Mutations in a helical minibinder against a PIN family protein

The target, a putative bacterial toxin-antitoxin system toxin component of the PIN family, has the sequence: MQGTEVKRIVLDTNVTVSAFFWNGNSRKIYELAKRNKIKILYSKEIEAELIRVLSYKKFGLSPHEIIPLVNDFRKTATLINIKSKIHIIKEDPTDNIFIECAINGKAKYIISGDHHLLEQKNFQGIDILKPKDFLEF

The starting binder, 78 residues long, has the sequence: MSELLDLIYTFLEVNLNEFRKRMARASEEERRRLRREQQKEFRRYGKEFAKLFKGDEEGLKILEEIVEEFLKEIEEVQ

The two are predicted to dock like this:
Amino acid sequence: MQGTEVKRIVLDTNVTVSAFFWNGNSRKIYELAKRNKIKILYSKEIEAELIRVLSYKKFGLSPHEIIPLVNDFRKTATLINIKSKIHIIKEDPTDNIFIECAINGKAKYIISGDHHLLEQKNFQGIDILKPKDFLEF
Amino acid sequence: MSELLDLIYTFLEVNLNEFRKRMARASEEERRRLRREQQKEFRRYGKEFAKLFKGDEEGLKILEEIVEEFLKEIEEVQ
């Protein structure tokens, strides 16, 4: 990761969740943001989706364990106000929230493992990459 | 509202919306059970969140008011 400017990126929800629970590529990206080497962007819609996913029974999290994780995300990432709604992905409209945030926040990258997002490859100059591919820059 | 109370409000709002989705798919008999269970869960959320406000009487009062607001909304979901 050797740019002259701080890269602005959006994480899909499963990348963020993976960063919380596993020592892998998603966590490496999240740690870069904590050190101000990159800038992770989010919207209120992305935050709501994160809360919804963290509430799944499979994670076994109590509400008092979820709040600190989302608070850490709020402190690590930058809130973007969404002025323009986007309807691009027909199969999963929820995935549009990441593209909306990236456009409104002028992100260069969306980091995702989601098939529907990755099939876009590039949208309006925004590259859609897996965590591993982003880290190999 | 403090950033912690705002985040708790957001948490409760997300969970209320998920409850609304379950109610929309439920039979009339199931709706009564789901409503009771959701109110019980939101009361439990309130007790768990209170742990985050040790020594903060003003925050605890606001938290209680927020939880009561959502309990009322749960009762009103059809």

The site is a mostly helical face of the target. Ala48, Ile51, Pro63, Ile66, Ile67 and Val70 provide nonpolar surface, and Arg52, His64, Asn71 and Arg74 provide polar or charged groups. The binder meets this face with its first two helices. Every mutation is in the binder, and each candidate is made from and compared with the parent, the best design up to that point. The structures and outcomes here are all computational predictions, and none has been measured.

1. E18R replaces a glutamate on helix 1 that lies against target Arg52. The candidate ranks lower, so the starting design remains the parent. The new arginine only grazes target Arg52 and Ser55. The likely trouble is the charge reversal, which puts a positive side chain beside a positive target residue where an acid was complementary.

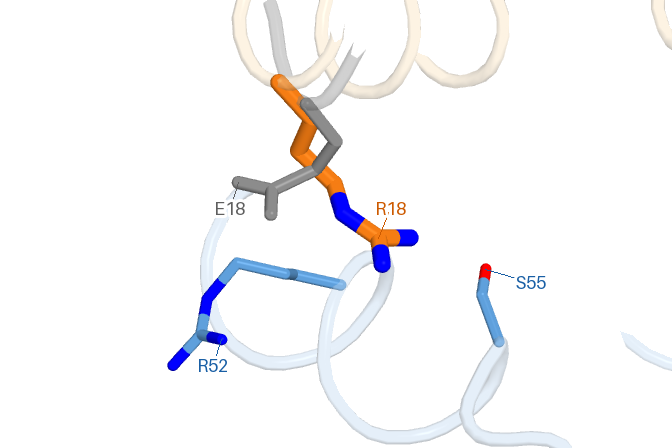
E18R is shown near target Arg52 and Ser55, with the old side chain gray, the new one orange and target residues blue, as in all the close-ups. The close-ups each come from a single predicted structure, whose polar contacts are dashed; a bond that most other predictions lack is treated as absent in the text.

2. F11E + E18D changes two helix 1 residues. Phe11 sits among target Ile51, Pro63, Ile66 and Ile67, while Glu18 rests on target Arg52. The calculation strongly disfavors the pair, and it is dropped. No reliable binding pose emerges, so there are no new contacts to read. Trading an aromatic ring for a carboxylate in such nonpolar surroundings is the natural suspect, although the shorter acid at 18 may contribute.

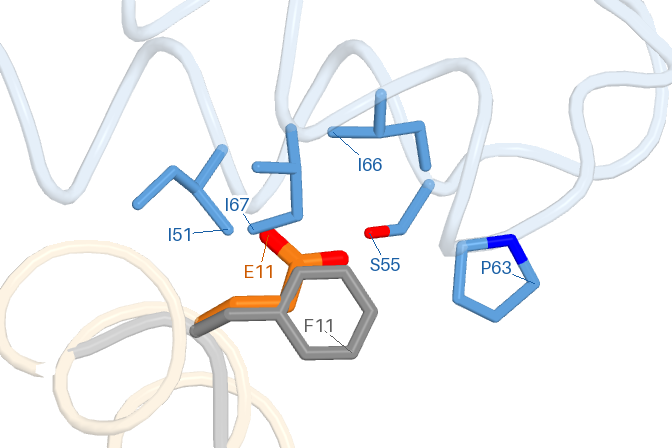
F11E is overlaid on the earlier design's pose, with target Ile51, Ser55, Pro63, Ile66 and Ile67.

3. E48S shortens a helix 2 residue that contacts target Pro63 and His64 and hydrogen-bonds to the histidine. This candidate ranks higher and becomes the parent. Ser48 keeps the Pro63 contact and a hydrogen bond to His64, and adds a bond to the histidine's backbone. Binder Lys51 and Leu52 now also settle against His64. A short hydroxyl side chain probably lets helix 2 fit more snugly here while still satisfying the target's polar groups.

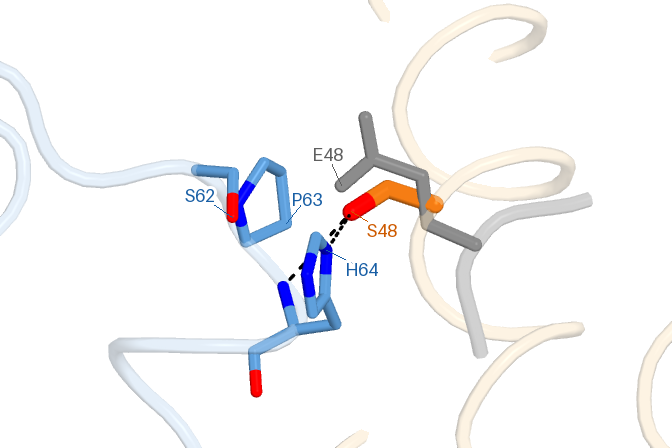
E48S is shown beside target Ser62, Pro63 and His64.

4. L4I + Y45D alters both helices. Leu4 only brushes target Ile67, and Tyr45 leans on target Pro63. The combination is superior by the score, and both mutations join Ser48 in the new parent. Ile4 makes fuller contact with Ile67 and also reaches target Asn71, while Asp45 still meets Pro63. The branched isoleucine may fill the space near the start of helix 1 better, but the two changes arrive together and neither can be assigned the gain.

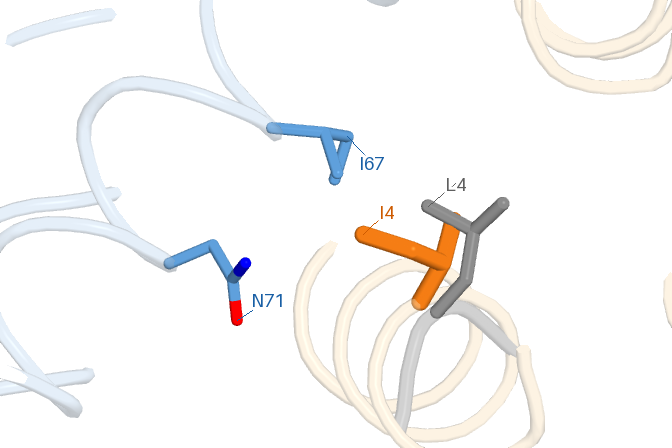
L4I is shown with target Ile67 and Asn71.

5. V14Y puts an aromatic ring on helix 1 where valine nestles against target Ala48, Ile51 and Arg52. The mutation is predicted to be harmful and is not kept. Tyr14 touches Ala48 and Arg52 but loses Ile51, and binder Glu18 comes away from Arg52. The ring seems too large for the valine's place, so its cost spreads to the next turn of the helix.

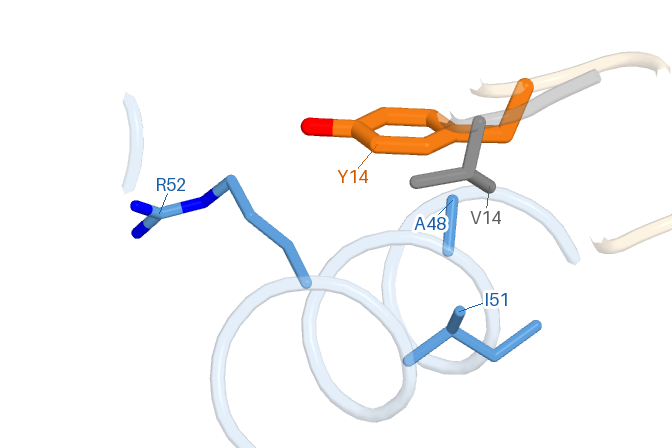
V14Y is shown against target Ala48, Ile51 and Arg52.

6. E3D trims an acid near the binder's N-terminus that has only glancing contact with target Asn71, Arg74 and Lys75. The ranking is essentially unchanged, and the parent keeps Glu3. The aspartate still skims Asn71 and Arg74. With the charge preserved and so little surface involved, side-chain length apparently matters little.

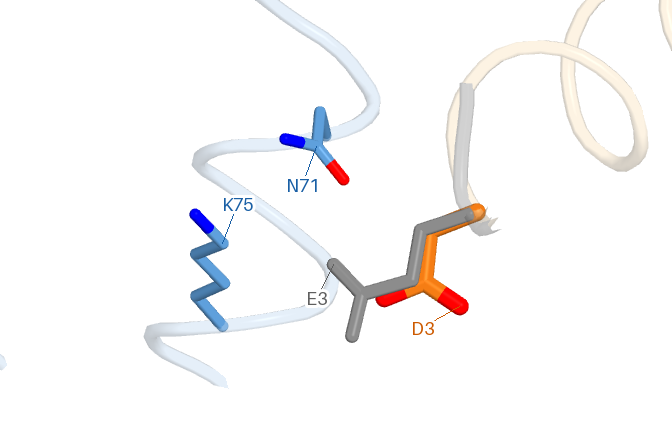
E3D is shown near target Asn71 and Lys75.

7. E13A + R31K changes one residue on each helix, neither in consistent contact with the target. The pair is predicted to be harmless but brings no gain, so the parent stands. Ala13 and Lys31 likewise stay clear of the interface. Both are well suited to helices, which may explain why the binder accepts them.

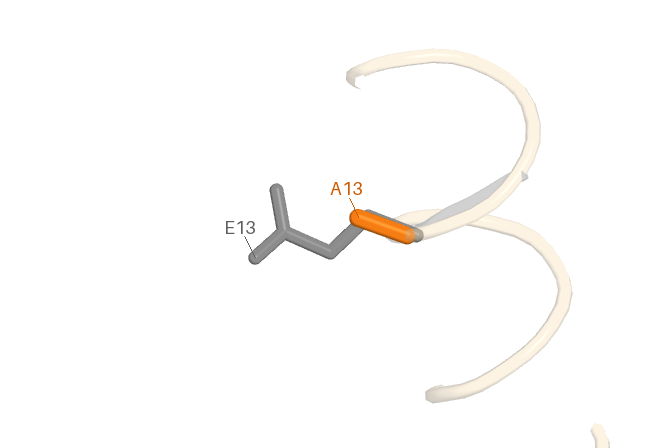
E13A is shown with no target residue close enough to be drawn.

8. D45F exchanges the helix 2 aspartate that contacts target Pro63 for a large nonpolar ring. The calculation scores it about level with the parent, and Asp45 stays. Phe45 meets the same proline, as tyrosine and aspartate did, so this position seems tolerant of quite different chemistry. That hints that Ile4 supplied the gain in candidate 4, though it is never tested alone.

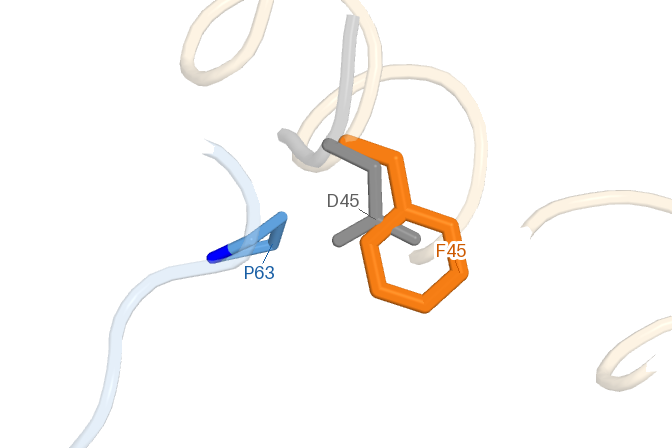
D45F is shown next to target Pro63.

9. E3P + Q39L removes the acid that skims target Asn71, Arg74 and Lys75, along with a helix 2 glutamine that has no persistent target contact. The result is neither superior nor inferior by the score, and neither mutation is adopted. Pro3 just brushes Arg74, and Leu39 remains off the interface. Proline is often tolerated in the first turn of a helix, and the negative charge at 3 appears dispensable.

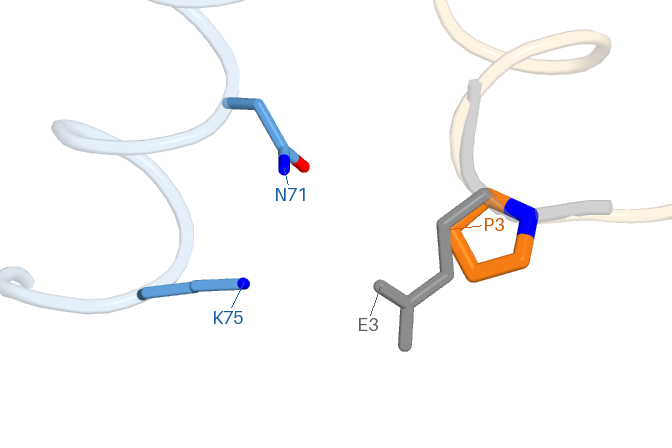
E3P is shown near target Asn71 and Lys75.

10. V14F replaces the valine seated on target Ala48, Ile51 and Arg52 with phenylalanine. This one ranks far lower, and Val14 is retained. Phe14 holds only Arg52, while binder Thr10 loses target Ile51 and binder Glu18 loses target Arg52. As with tyrosine, the bulk probably pushes this stretch of helix 1 out of place. Tyrosine kept more of the surrounding contacts, which may be why it cost less.

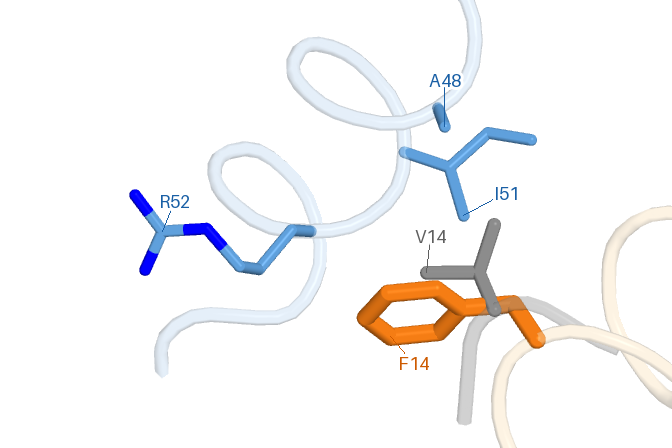
V14F is shown with target Ala48, Ile51 and Arg52.

11. D6Q + F11V changes the aspartate that forms a salt bridge with target Arg74 and the phenylalanine that, in the current parent, covers target Ile51, Pro63 and Ile66. The candidate is inferior by the score and is set aside. Gln6 makes no lasting contact, and Val11 reaches only Ile51, although binder Phe49 picks up target His64. Losing the charge pair and underfilling the nonpolar patch are both plausible costs, and their shares cannot be separated.

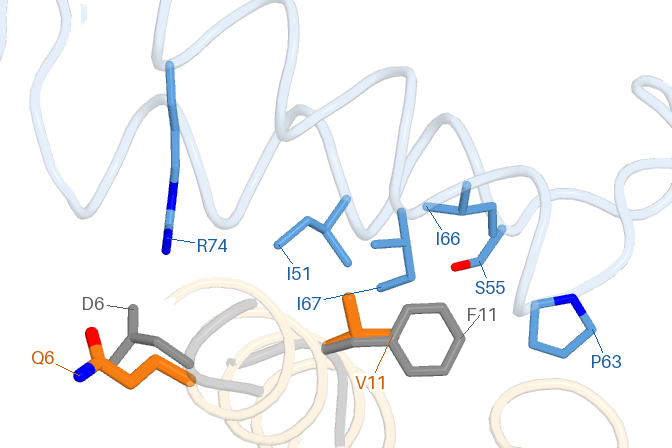
F11V and D6Q are shown with target Ile51, Ser55, Pro63, Ile66, Ile67 and Arg74.

12. E3R reverses the charge of the glutamate lying loosely by target Asn71, Arg74 and Lys75. The calculation disfavors it, leaving the parent as it is. Arg3 has only a marginal contact with Arg74. Since aspartate and proline were both tolerated, repulsion from target Arg74 and Lys75 is a likelier explanation than loss of the acid. Charge can matter even where side chains hardly meet.

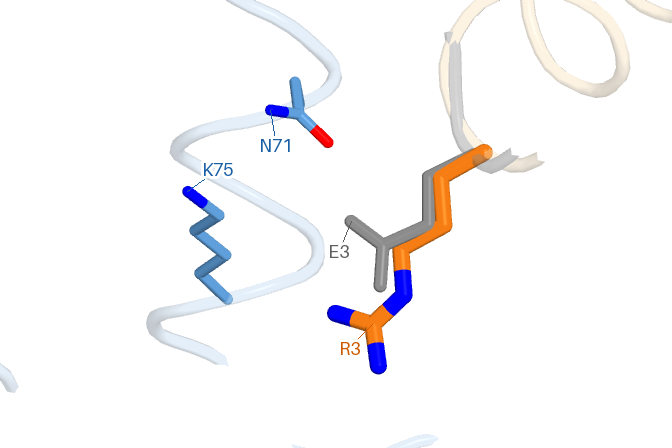
E3R is shown near target Asn71 and Lys75.

13. V14W + F49M replaces the valine against target Ala48, Ile51 and Arg52 and the helix 2 phenylalanine against target Pro63 and Ile67. Together they are predicted to be very harmful, and both are discarded. Trp14 lies on target Arg52 and Ser55, away from Ala48 and Ile51, and binder Glu18 again loses Arg52. Met49 keeps Pro63 but not Ile67, while binder Leu52 gains target Pro68. The tryptophan fits the pattern of crowding at 14, though poorer packing at 49 may add to the penalty.

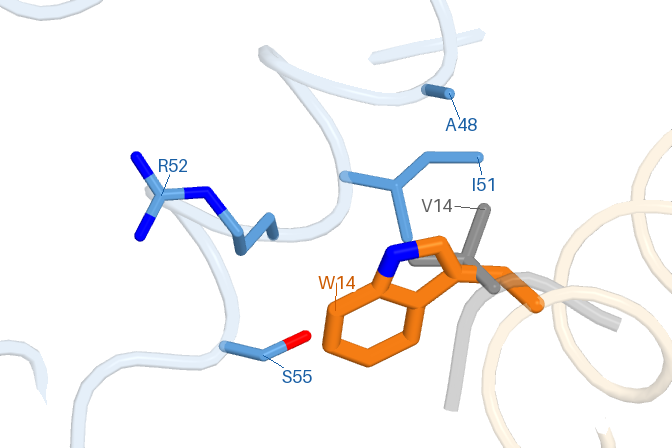
V14W is shown with target Ala48, Ile51, Arg52 and Ser55.

14. E3F + F11M substitutes the glutamate on the fringe of target Asn71, Arg74 and Lys75 and the ring over target Ile51, Pro63 and Ile66. The candidate falls far below the parent in the ranking and goes no further. Its position on the target is too uncertain to assign contacts. Flexible methionine may be a poor stand-in for a broad, rigid ring, but phenylalanine at 3 could also be responsible.

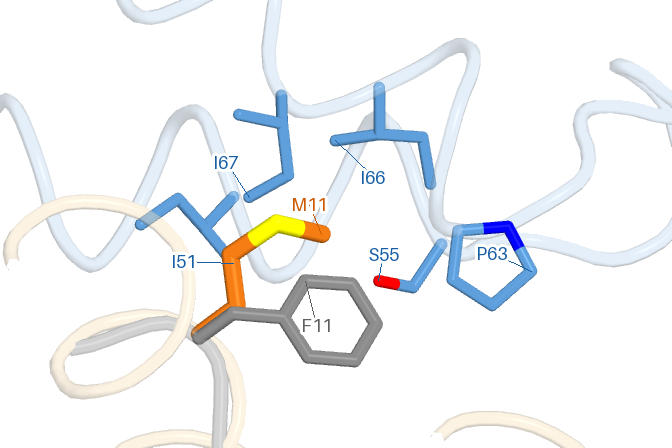
F11M is superimposed on the earlier design's pose, with target Ile51, Ser55, Pro63, Ile66 and Ile67.

15. F49Y adds a hydroxyl to the ring that rests on target Pro63 and Ile67. By the score it is inferior, so Phe49 remains. Tyr49 keeps both contacts, but helix 1 rearranges its own. Binder Thr10 gives up target Ile51 and hydrogen-bonds to target Arg74, binder Phe11 trades target Pro63 for Val70, and binder Glu18 forms a salt bridge with target Arg52. These mixed changes do not clearly explain the result, though the hydroxyl may disturb nonpolar packing that is worth more than the new polar links.

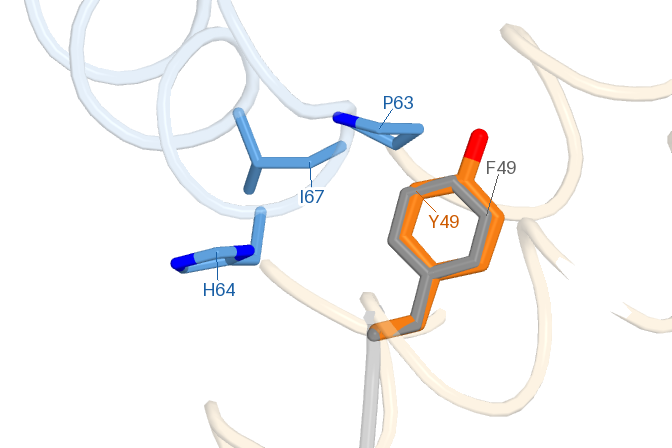
F49Y is shown beside target Pro63, His64 and Ile67.

16. I8A + S48G shrinks the helix 1 isoleucine that contacts target Ile67 and the serine that touches target Pro63 and hydrogen-bonds to His64. The pair is heavily disfavored by the calculation and is not carried forward. Ala8 scarcely reaches Ile67, and Gly48 retains only a faint contact with His64. Nonpolar packing and hydrogen bonds disappear together, so either loss could be driving the drop.

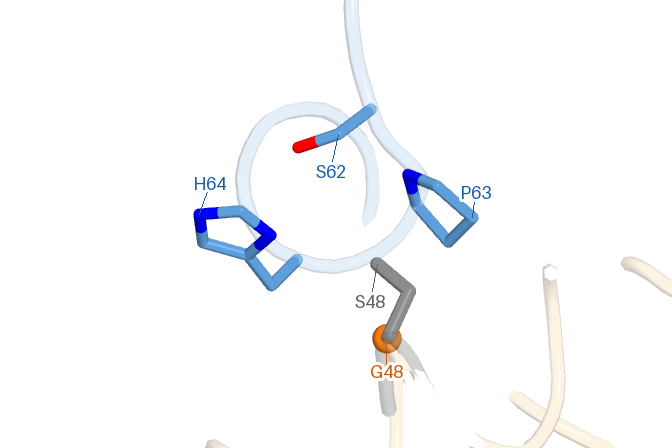
S48G is shown with target Ser62, Pro63 and His64.

17. K51R swaps one basic residue for another where helix 2 lies against target His64. The candidate ranks about the same, and the parent keeps Lys51. Arg51 maintains the contact and adds a hydrogen bond to the histidine. That bond brings no evident benefit, perhaps because it largely replaces bonds to water.

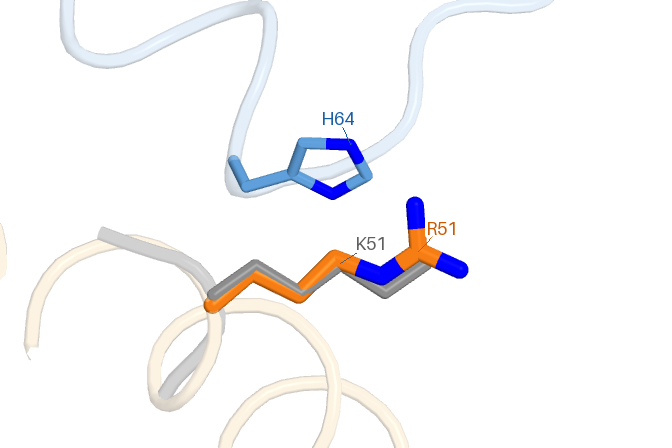
K51R is shown next to target His64.

18. S48G, now on its own, removes the side chain that meets target Pro63 and the hydroxyl available to His64. It is predicted to be harmful, and Ser48 stays. Gly48 loses Pro63 and the hydrogen bonds to His64, and glycine may also loosen the helix. Smallness alone therefore seems insufficient here. The drop is milder than in candidate 16, which suggests that I8A added a cost of its own there.

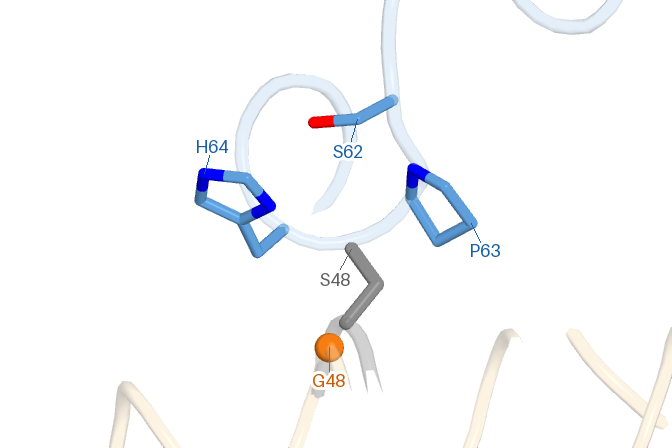
S48G is shown on its own beside target Ser62, Pro63 and His64.

The best design overall is candidate 4, which carries L4I + Y45D + E48S. It ranks far higher than the start, and its interface is predicted with confidence. Its sequence is: MSEILDLIYTFLEVNLNEFRKRMARASEEERRRLRREQQKEFRRDGKSFAKLFKGDEEGLKILEEIVEEFLKEIEEVQ

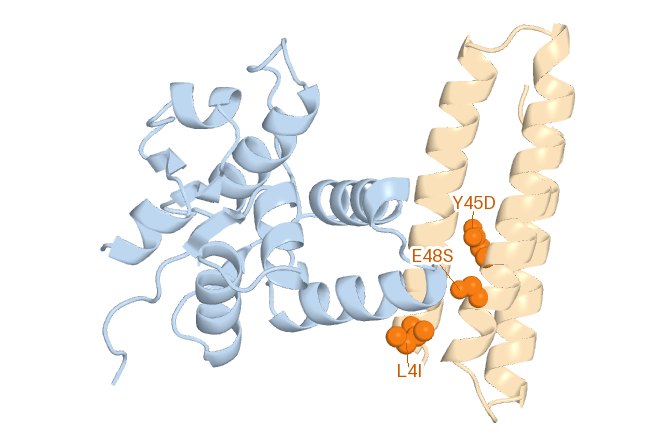
The final complex is shown with the target pale blue, the binder pale orange and the side chains that differ from the start as orange spheres.

For this target, the predictions favor a closely fitted nonpolar core. Binder Ile4, Leu7, Ile8, Phe49 and Leu52 gather around target Ile67, while binder Phe11 covers target Ile51, Pro63 and Ile66. They favor keeping phenylalanine at 49, where even an added hydroxyl costs something, and at 11, although its replacements were all tested alongside other mutations. Position 14 calls for a compact nonpolar residue such as valine against target Ala48 and Ile51, and aromatics there are best avoided. Binder Leu7, Thr10 and Leu52 make modelled contacts but were never varied.

Around that core, the calculation prefers serine at 48, short yet able to hydrogen-bond to target His64, over either glutamate or glycine. It supports keeping binder Glu18 by target Arg52 and, less certainly, binder Asp6 by target Arg74. It disfavors arginine at 3 and 18, where the target is already positive. Position 45 accepts aspartate or phenylalanine, and 51 accepts lysine or arginine. The changes tried away from the interface, at 13, 31 and 39, offer no predicted gain.